Engineer: The target is a DUF7344 domain-containing protein from Halobacteria, possibly just one domain of it.

Its sequence is: MSDDIYDGPGEASELSLCEQSDIFYLLSHHRKRGVLLAIAMAPWGHVHLRQVAEIIAALEADTEPRGVSTQQVTNVRTNLKRSHLEPLCDAGLIEWDTDCSDRLVPGPGFSRGIRTLMAGGYSLSQPPSNPQTEQ

The starting minibinder is: PSPEEKLRRFLQFLENVRVRGKELTLQQAKEDKAAGKEFDEKGFIANYMFDNIKEFAKFMASQ

Co-folded model of the target and the binder:
């Protein structure tokens, strides 16, 4: 068993400058960030697409996953499949699990994607209506 | 804090989430089995990840 999915002794510099620009562009969309974060936080390093859709729908609705309607989850799942998963796969950030066709796992570039997301300070939350300081 | 320190703190937070998540999931599975209950692993993990993604957003805002 190799190192964990974030710090393995892999070939970290395999991506070209063009691929790095694509990662920055892809990470500007909150649902793509949601996919990466869900995989990054998964205890065993994989998530079912339905789980990702449920989590993203809950974040958008500002409610617990249990409180999201089936329609809301289905709408997000459909959008992920149509607009987000293939670009993420093509960029090497995620892959479909070979053991289960409905599961997503880290791709070869996942660690770089996570580091890019963290360095950019991106958030899944909606921009606040008012700046709030804890004064 | 420097950009490098912020990145290090983020990566540490993610590692902590994964490690704790595995531990909590295994413990809950053990408890449910002992009680004769079916364990809803996917639901448990989804709630756990949701909570921590929200906490991550708060962590980011406090930097």
């Amino acid at each position: 068993m190799s190192d964990d999915i974030y710090d393995g002794p892999g070939e970290a510099s395999e991506l070209s400058l063009c691929e790095q620009s694509d990662i920055f562009y892809l990470l500007s969309h909150h649902r793509k960030r949601g996919v990466l974060l869900a995989i990054a936080m998964a205890p065993w390093g994989h998530v079912h697409l339905r789980q990702v859709a449920e989590i993203i729908a809950a974040l958008e609705a500002d409610t617990e996953p249990r409180g999201v309607s089936t329609q809301q989850v289905t709408n997000v799942r459909t959008n992920l499949k149509r607009s987000h998963l293939e670009p993420l796969c093509d960029a090497g950030l995620i892959e479909w699990d070979t053991d289960c066709s409905d599961r997503l796992v880290p791709g070869p570039g996942f660690s770089r994607g996570i580091r890019t997301l963290m360095a950019g300070g991106y958030s899944l939350s909606q921009p606040p209506s008012n700046p709030q300081t804890e004064q | 804090p420097s950009p490098e320190e912020k990145l290090r703190r983020f990566l540490q937070f993610l590692e902590n989430v994964r490690v704790r998540g595995k531990e909590l999931t295994l413990q809950q599975a053990k408890e449910d089995k002992a009680a004769g209950k079916e364990f809803d692993e996917k639901g448990f993990i989804a709630n756990y990840m949701f909570d921590n993604i929200k906490e991550f957003a708060k962590f980011m805002a406090s930097q």

Where do they meet?

Analyst: The binder's two helices cover a largely hydrophobic site. It includes target helix residues L37, M41, I55, L59 and M118 and a target loop bearing P43 and W44. Any effect on binding I describe is a computed prediction, not a measurement, and so is every structure.

Engineer: What does I45H/M49W do to the binder?

Analyst: In helix 2, I45 rests on target P43 and W44, and M49 sits among target M41, A42, V47 and I55. The pair is predicted to diminish binding. H45 keeps only W44, while W49 adds target P43, Q51 and a hydrogen bond to the M41 backbone. Tryptophan may be too bulky, or histidine too polar, but the variant cannot separate them.

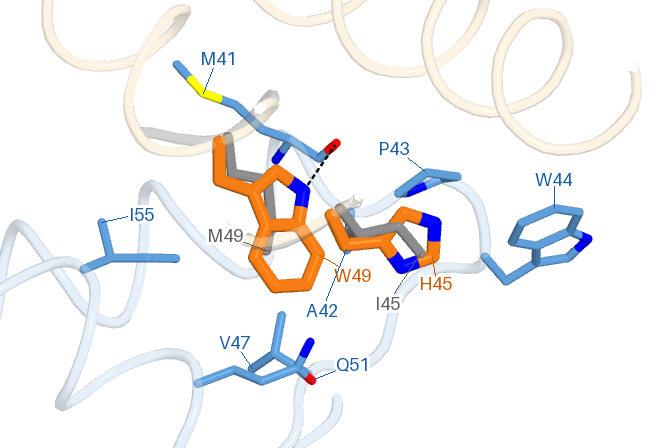
I45H/M49W near target M41, P43 and W44, with old side chains gray, new ones orange and target residues blue. Dashes in these pictures mark polar contacts in a single prediction; some don't hold up in repeat predictions, and the text doesn't count them.

Engineer: And R18Y/K42S?

Analyst: R18, in helix 1, lies against target A40 and M41. K42, in helix 2, touches target H48 and has a backbone hydrogen bond to Q51. This variant is a far poorer predicted binder. The binder shifts, Y18 moves to target P43, and S42 keeps the hydrogen bond but loses H48. Long, flexible side chains may seat the helices better.

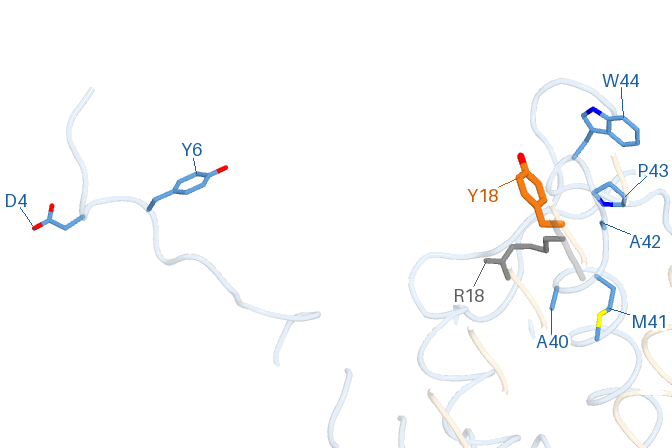
R18Y beside target A40, M41 and P43.

Engineer: How does V17W/K22M/M49Y fare?

Analyst: In helix 1, V17 touches target M41 and K22 lies along target P43 and W44, while M49 occupies its hydrophobic pocket. The substitutions are predicted to diminish binding sharply. No reliable placement of the binder emerges, so contacts cannot explain the result, though crowding around target M41 is plausible.

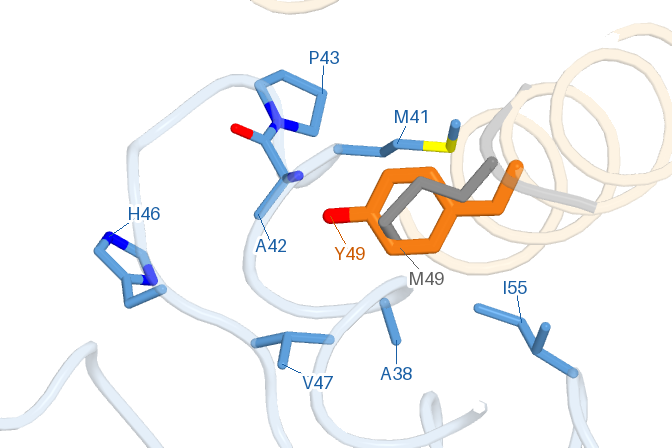
M49Y with target M41, P43, V47 and I55.

Engineer: What about K22L/K42S/M49Y?

Analyst: K22 starts on target P43 and W44, K42 by target H48 and Q51, and M49 in its pocket. The result is a much poorer predicted binder, again with an uncertain position on the target. M49Y is common to both unplaced variants, which makes it a suspect without isolating it.

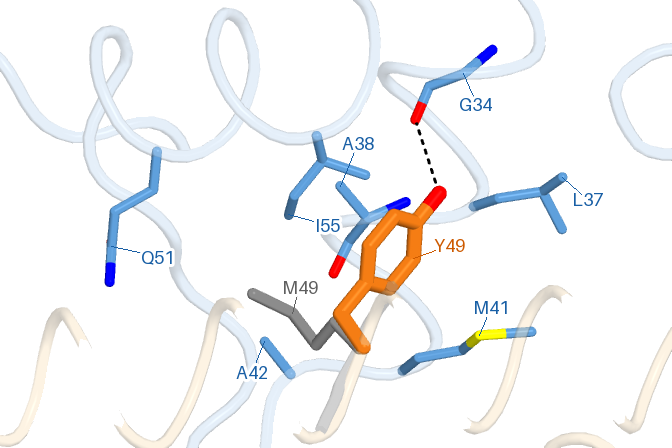
M49Y with target L37, M41, Q51 and I55.

Engineer: What happens with F10L/R18M/N52F?

Analyst: F10, in helix 1, touches target M118, R18 meets target A40 and M41, and N52, in helix 2, also meets M41. Binding is predicted to diminish. L10 keeps M118, but M18 moves to target P43 and F52 only grazes M41. Binder T25 and I45 also leave target W44. Thinner coverage of M41 and W44 may be the cost.

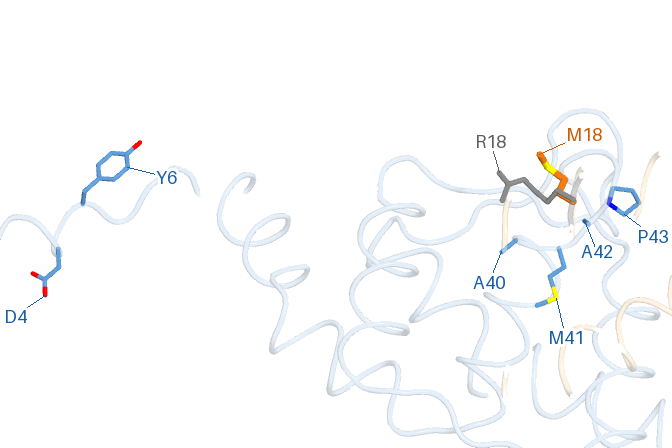
R18M near target A40, M41 and P43.

Engineer: And K42R/M49Y/F56M?

Analyst: Besides K42 on target H48 and M49 in its pocket, this changes F56, which covers target L37, M41 and M118 from helix 2. It is a poorer predicted binder. R42 hardly reaches target H48 or Q51, Y49 adds target P43, and M56 loses M118. Packing probably loosens at both ends of the helix.

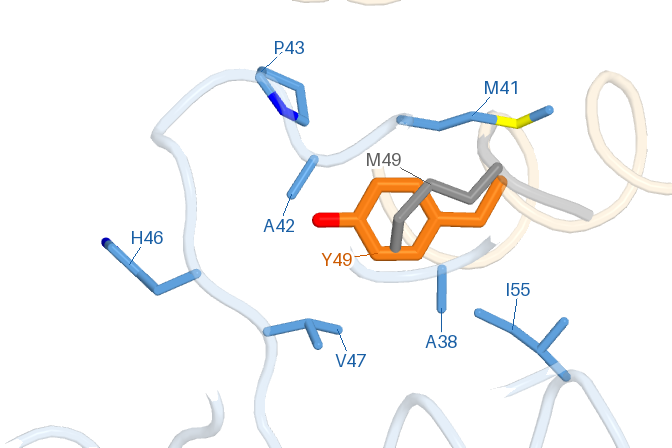
M49Y among target M41, A42, P43, V47 and I55.

Engineer: What comes of V17I/F50N?

Analyst: V17 touches target M41, and F50, in helix 2, spreads over target A58, L59, T63, E64 and P65. The pair is predicted to diminish binding. I17 keeps its contact, but N50 retains only P65, and binder K54 loses its salt bridge to target D62. A small amide probably cannot cover this patch as a ring does.

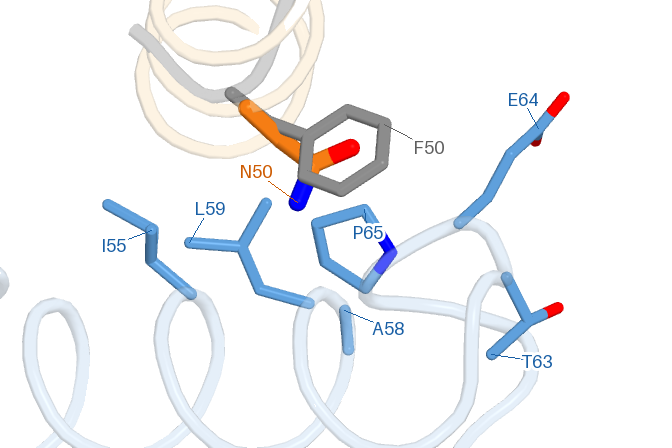
F50N facing target A58, L59 and P65.

Engineer: What about K22V alone?

Analyst: K22 lies against target P43 and W44. Predicted binding is about the same, so the starting design remains the current lead. Valine touches both residues too, suggesting that lysine contributes mainly through its hydrocarbon stem.

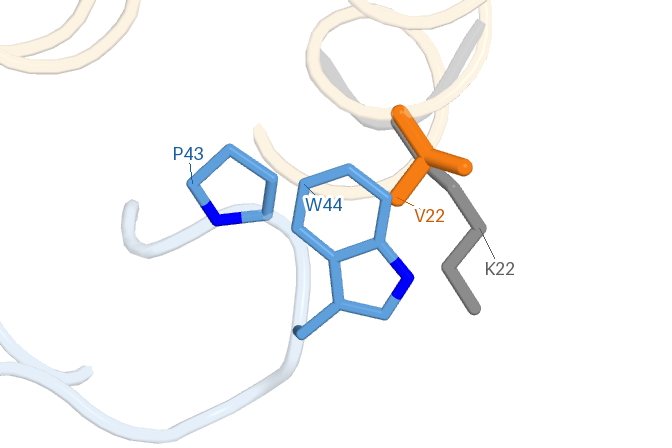
K22V beside target P43 and W44.

Engineer: How does R18K/K42M compare?

Analyst: R18 contacts target A40 and M41, while K42 contacts target H48 and has the backbone hydrogen bond to Q51. This pair is predicted to boost binding and becomes the current lead. K18 keeps the same partners, and M42 keeps its own while also packing against Q51. An uncharged, flexible chain may fit there more snugly, though neither substitution is isolated.

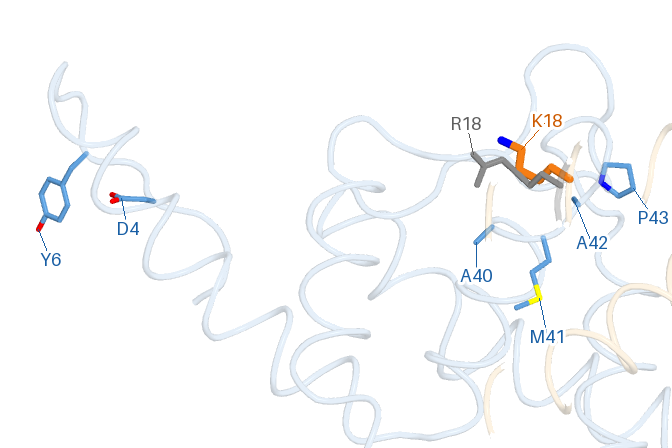
R18K next to target A40 and M41.

Engineer: On that lead, what does L7M do?

Analyst: L7, early in helix 1, touches target M118. The variant is a better predicted binder and is carried forward. M7 reaches target R115 as well as M118, and lying along the arginine's hydrocarbon portion may bury more surface.

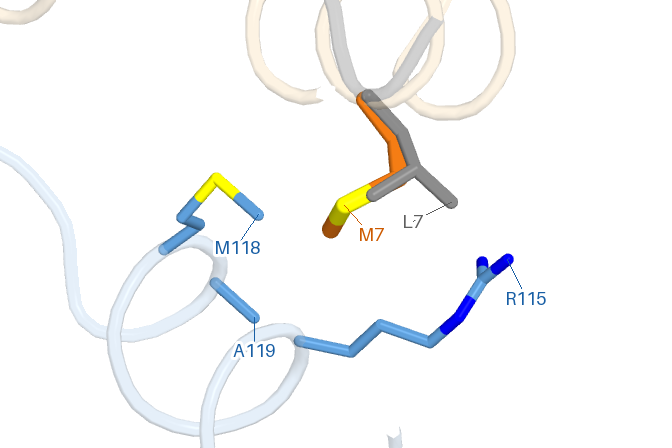
L7M with target R115 and M118.

Engineer: And K22R?

Analyst: K22 still rests on target P43 and W44. Predicted binding is essentially unchanged, and the substitution is not kept. Arginine holds both contacts and adds a hydrogen bond to the P43 backbone, which may do little more than replace a bond to water.

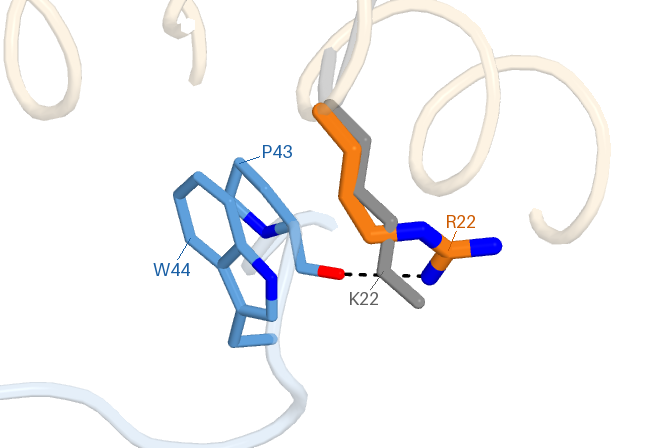
K22R against target P43 and W44.

Engineer: What does M49F give?

Analyst: In the current lead, M49 nestles among target M41, A42, V47, Q51 and I55. This single substitution is predicted to diminish binding greatly. F49 trades Q51 for target P43, and binder K18 leaves target A40 and M41. Since phenylalanine is also hydrophobic, shape is the likely problem. The pocket seems to suit a flexible chain over a rigid ring, consistent with the tryptophan and tyrosine variants.

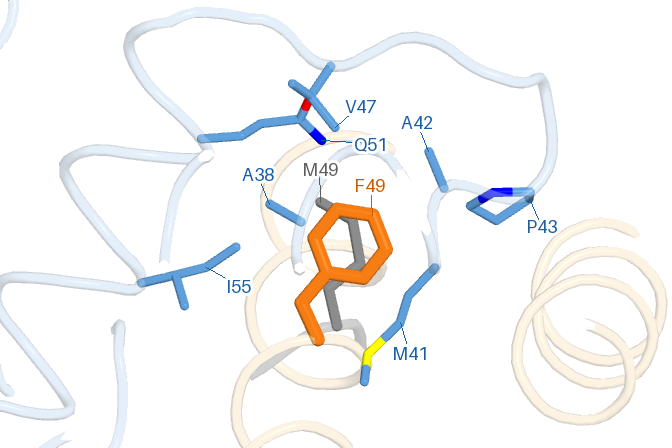
M49F among target M41, V47, Q51 and I55.

Engineer: How about G21A/F56Y?

Analyst: G21, in helix 1, only brushes target P43, and F56 covers target L37, M41 and M118. This is a poorer predicted binder. A21 settles on P43, but Y56 touches target L37 and L124, leaving M41 and M118. The hydroxyl may be unwelcome on that nonpolar surface, although the alanine could also nudge the binder.

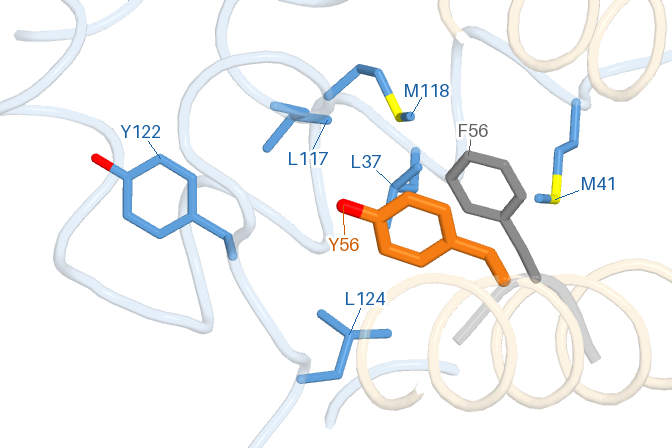
F56Y near target L37, M41, M118 and L124.

Engineer: What happens with M7L/F10G/K22R?

Analyst: M7 touches target R115 and M118, F10 touches M118, and K22 lies on target P43 and W44. Together the substitutions are predicted to boost binding, making this the current lead. L7 now reaches both of methionine's partners, G10 scarcely meets M118, and R22 hydrogen-bonds to the P43 backbone. Binder E41 gains a hydrogen bond to target W44, M49 adds target A38, and K18 moves to P43. Removing the ring may let the binder resettle, but no single substitution can take the credit.

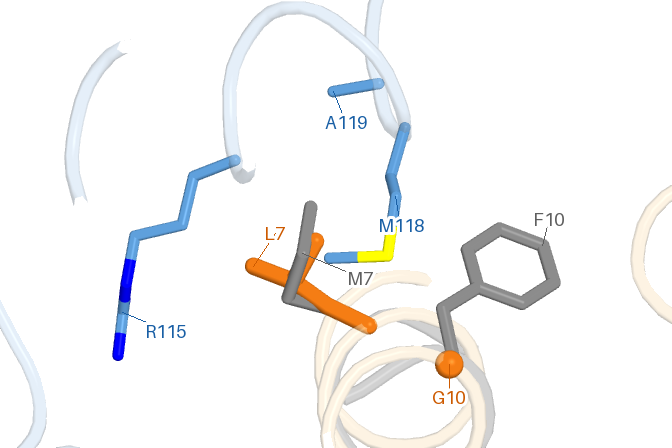
M7L/F10G beside target R115 and M118.

Engineer: And L26I on that background?

Analyst: L26, in helix 1, leans on target W44. Predicted binding holds about level, so the lead stands. Isoleucine keeps the contact, suggesting that either branched shape serves.

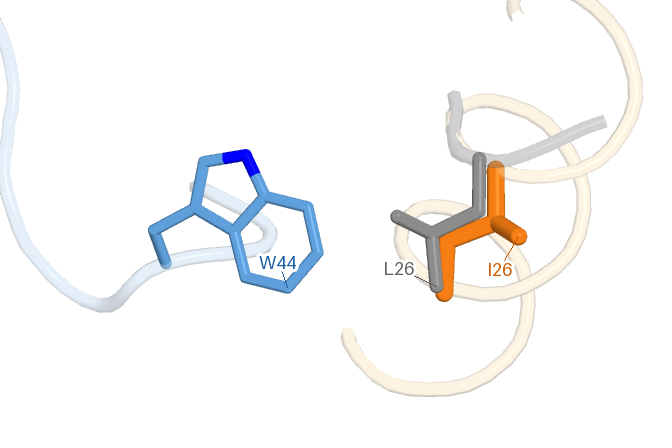
L26I next to target W44.

Engineer: What does T25Y do?

Analyst: Neighbouring T25 also touches target W44. The substitution is predicted to diminish binding. Y25 still meets W44, but binder L26 loses its contact there and binder E41 loses its hydrogen bond. The large ring seems to displace the tryptophan's other partners.

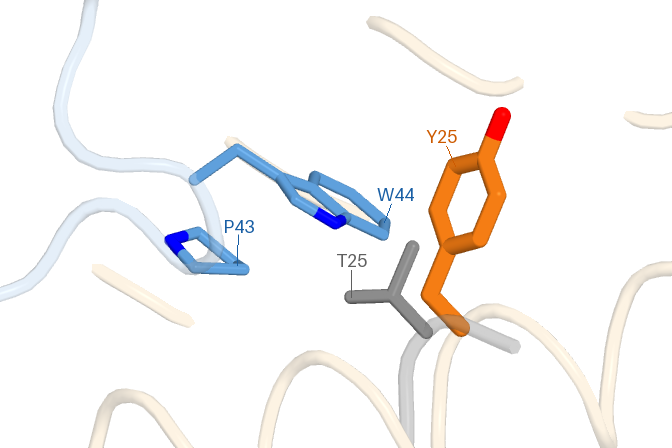
T25Y by target P43 and W44.

Engineer: How does L11P/I45R fare?

Analyst: In the current lead, L11 in helix 1 touches target M118, and I45 touches target P43. The variant is a poorer predicted binder. P11 keeps M118, while R45 moves to target W44 and hydrogen-bonds to the target H46 backbone. Binder E41's bond to W44 disappears. Proline may distort the helix, and arginine may disturb the loop contacts.

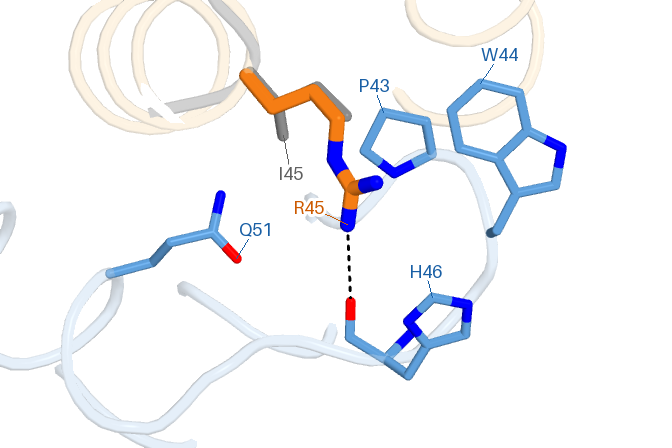
I45R near target P43, W44 and H46.

Engineer: What about L7Y?

Analyst: L7 sits against target R115 and M118. Predicted binding hardly changes, and leucine stays. Y7 keeps both partners and binder E4 gains a salt bridge to R115, but binder F56 and M60 lose target L124. The gains and losses may cancel.

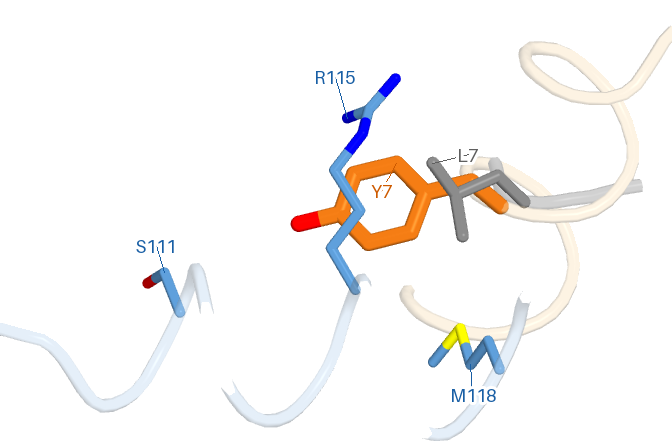
L7Y with target S111, R115 and M118.

Engineer: And K18R/Q27K/F50H?

Analyst: K18 touches target P43, Q27 in helix 1 has no consistent partner, and F50 covers target A58, L59 and T63 through P65. This is a comparable predicted binder, so the lead is unchanged. R18 returns to target A40 and M41, bonding to the A40 backbone, and K27 stays free. H50 touches target I55, A58, L59 and P65 and hydrogen-bonds to the T63 backbone. Its ring may preserve coverage that asparagine cannot.

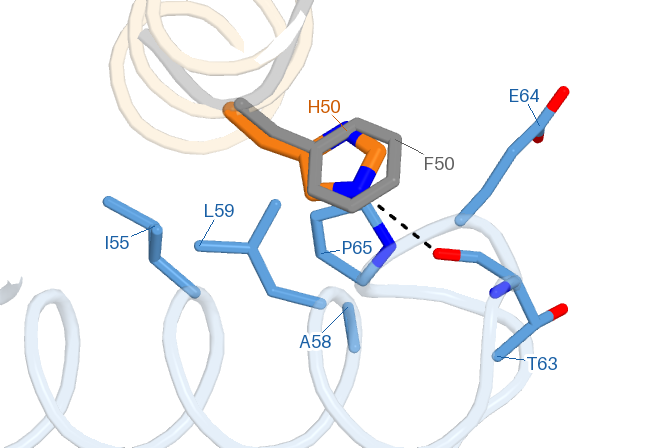
F50H facing target A58, L59, T63 and P65.

Engineer: Which design ranks highest overall?

Analyst: The one carrying F10G/R18K/K22R/K42M relative to the start. It is a far better predicted binder than the starting design, with a confidently modelled interface.

Its sequence is: PSPEEKLRRGLQFLENVKVRGRELTLQQAKEDKAAGKEFDEMGFIANYMFDNIKEFAKFMASQ

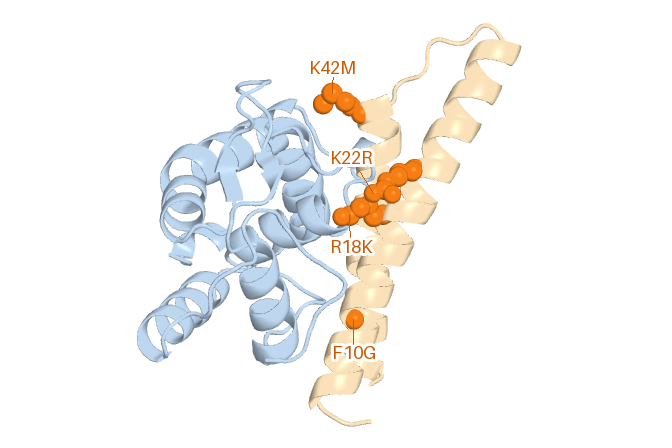
The final complex, with the target pale blue, the binder pale orange and side chains that differ from the start as orange spheres.

Engineer: So what does this target want from a binder?

Analyst: The predictions favor a hydrophobic helix 2 face over target L37, M41, I55 and L59, built from binder M49, F50, I53 and F56. Flexible methionine at 49 is the clearest preference. Position 50 appears to want a ring, with histidine tolerated, and 56 appears to prefer phenylalanine, though both readings come from combined substitutions.

Around target P43 and W44, they favor compact T25, leucine or isoleucine at 26, I45, and room for binder E41's hydrogen bond. Binder position 22 accepts lysine, arginine or valine. K18 and M42 are favored as a pair, and G10 is supported only alongside its companion substitutions. Position 7 does best when it reaches both target R115 and M118.

They argue against aromatic rings at binder position 49 and tyrosine at 25. With less certainty, they also disfavor asparagine at 50, tyrosine or methionine at 56, serine at 42, polar replacements at 45 and proline within helix 1.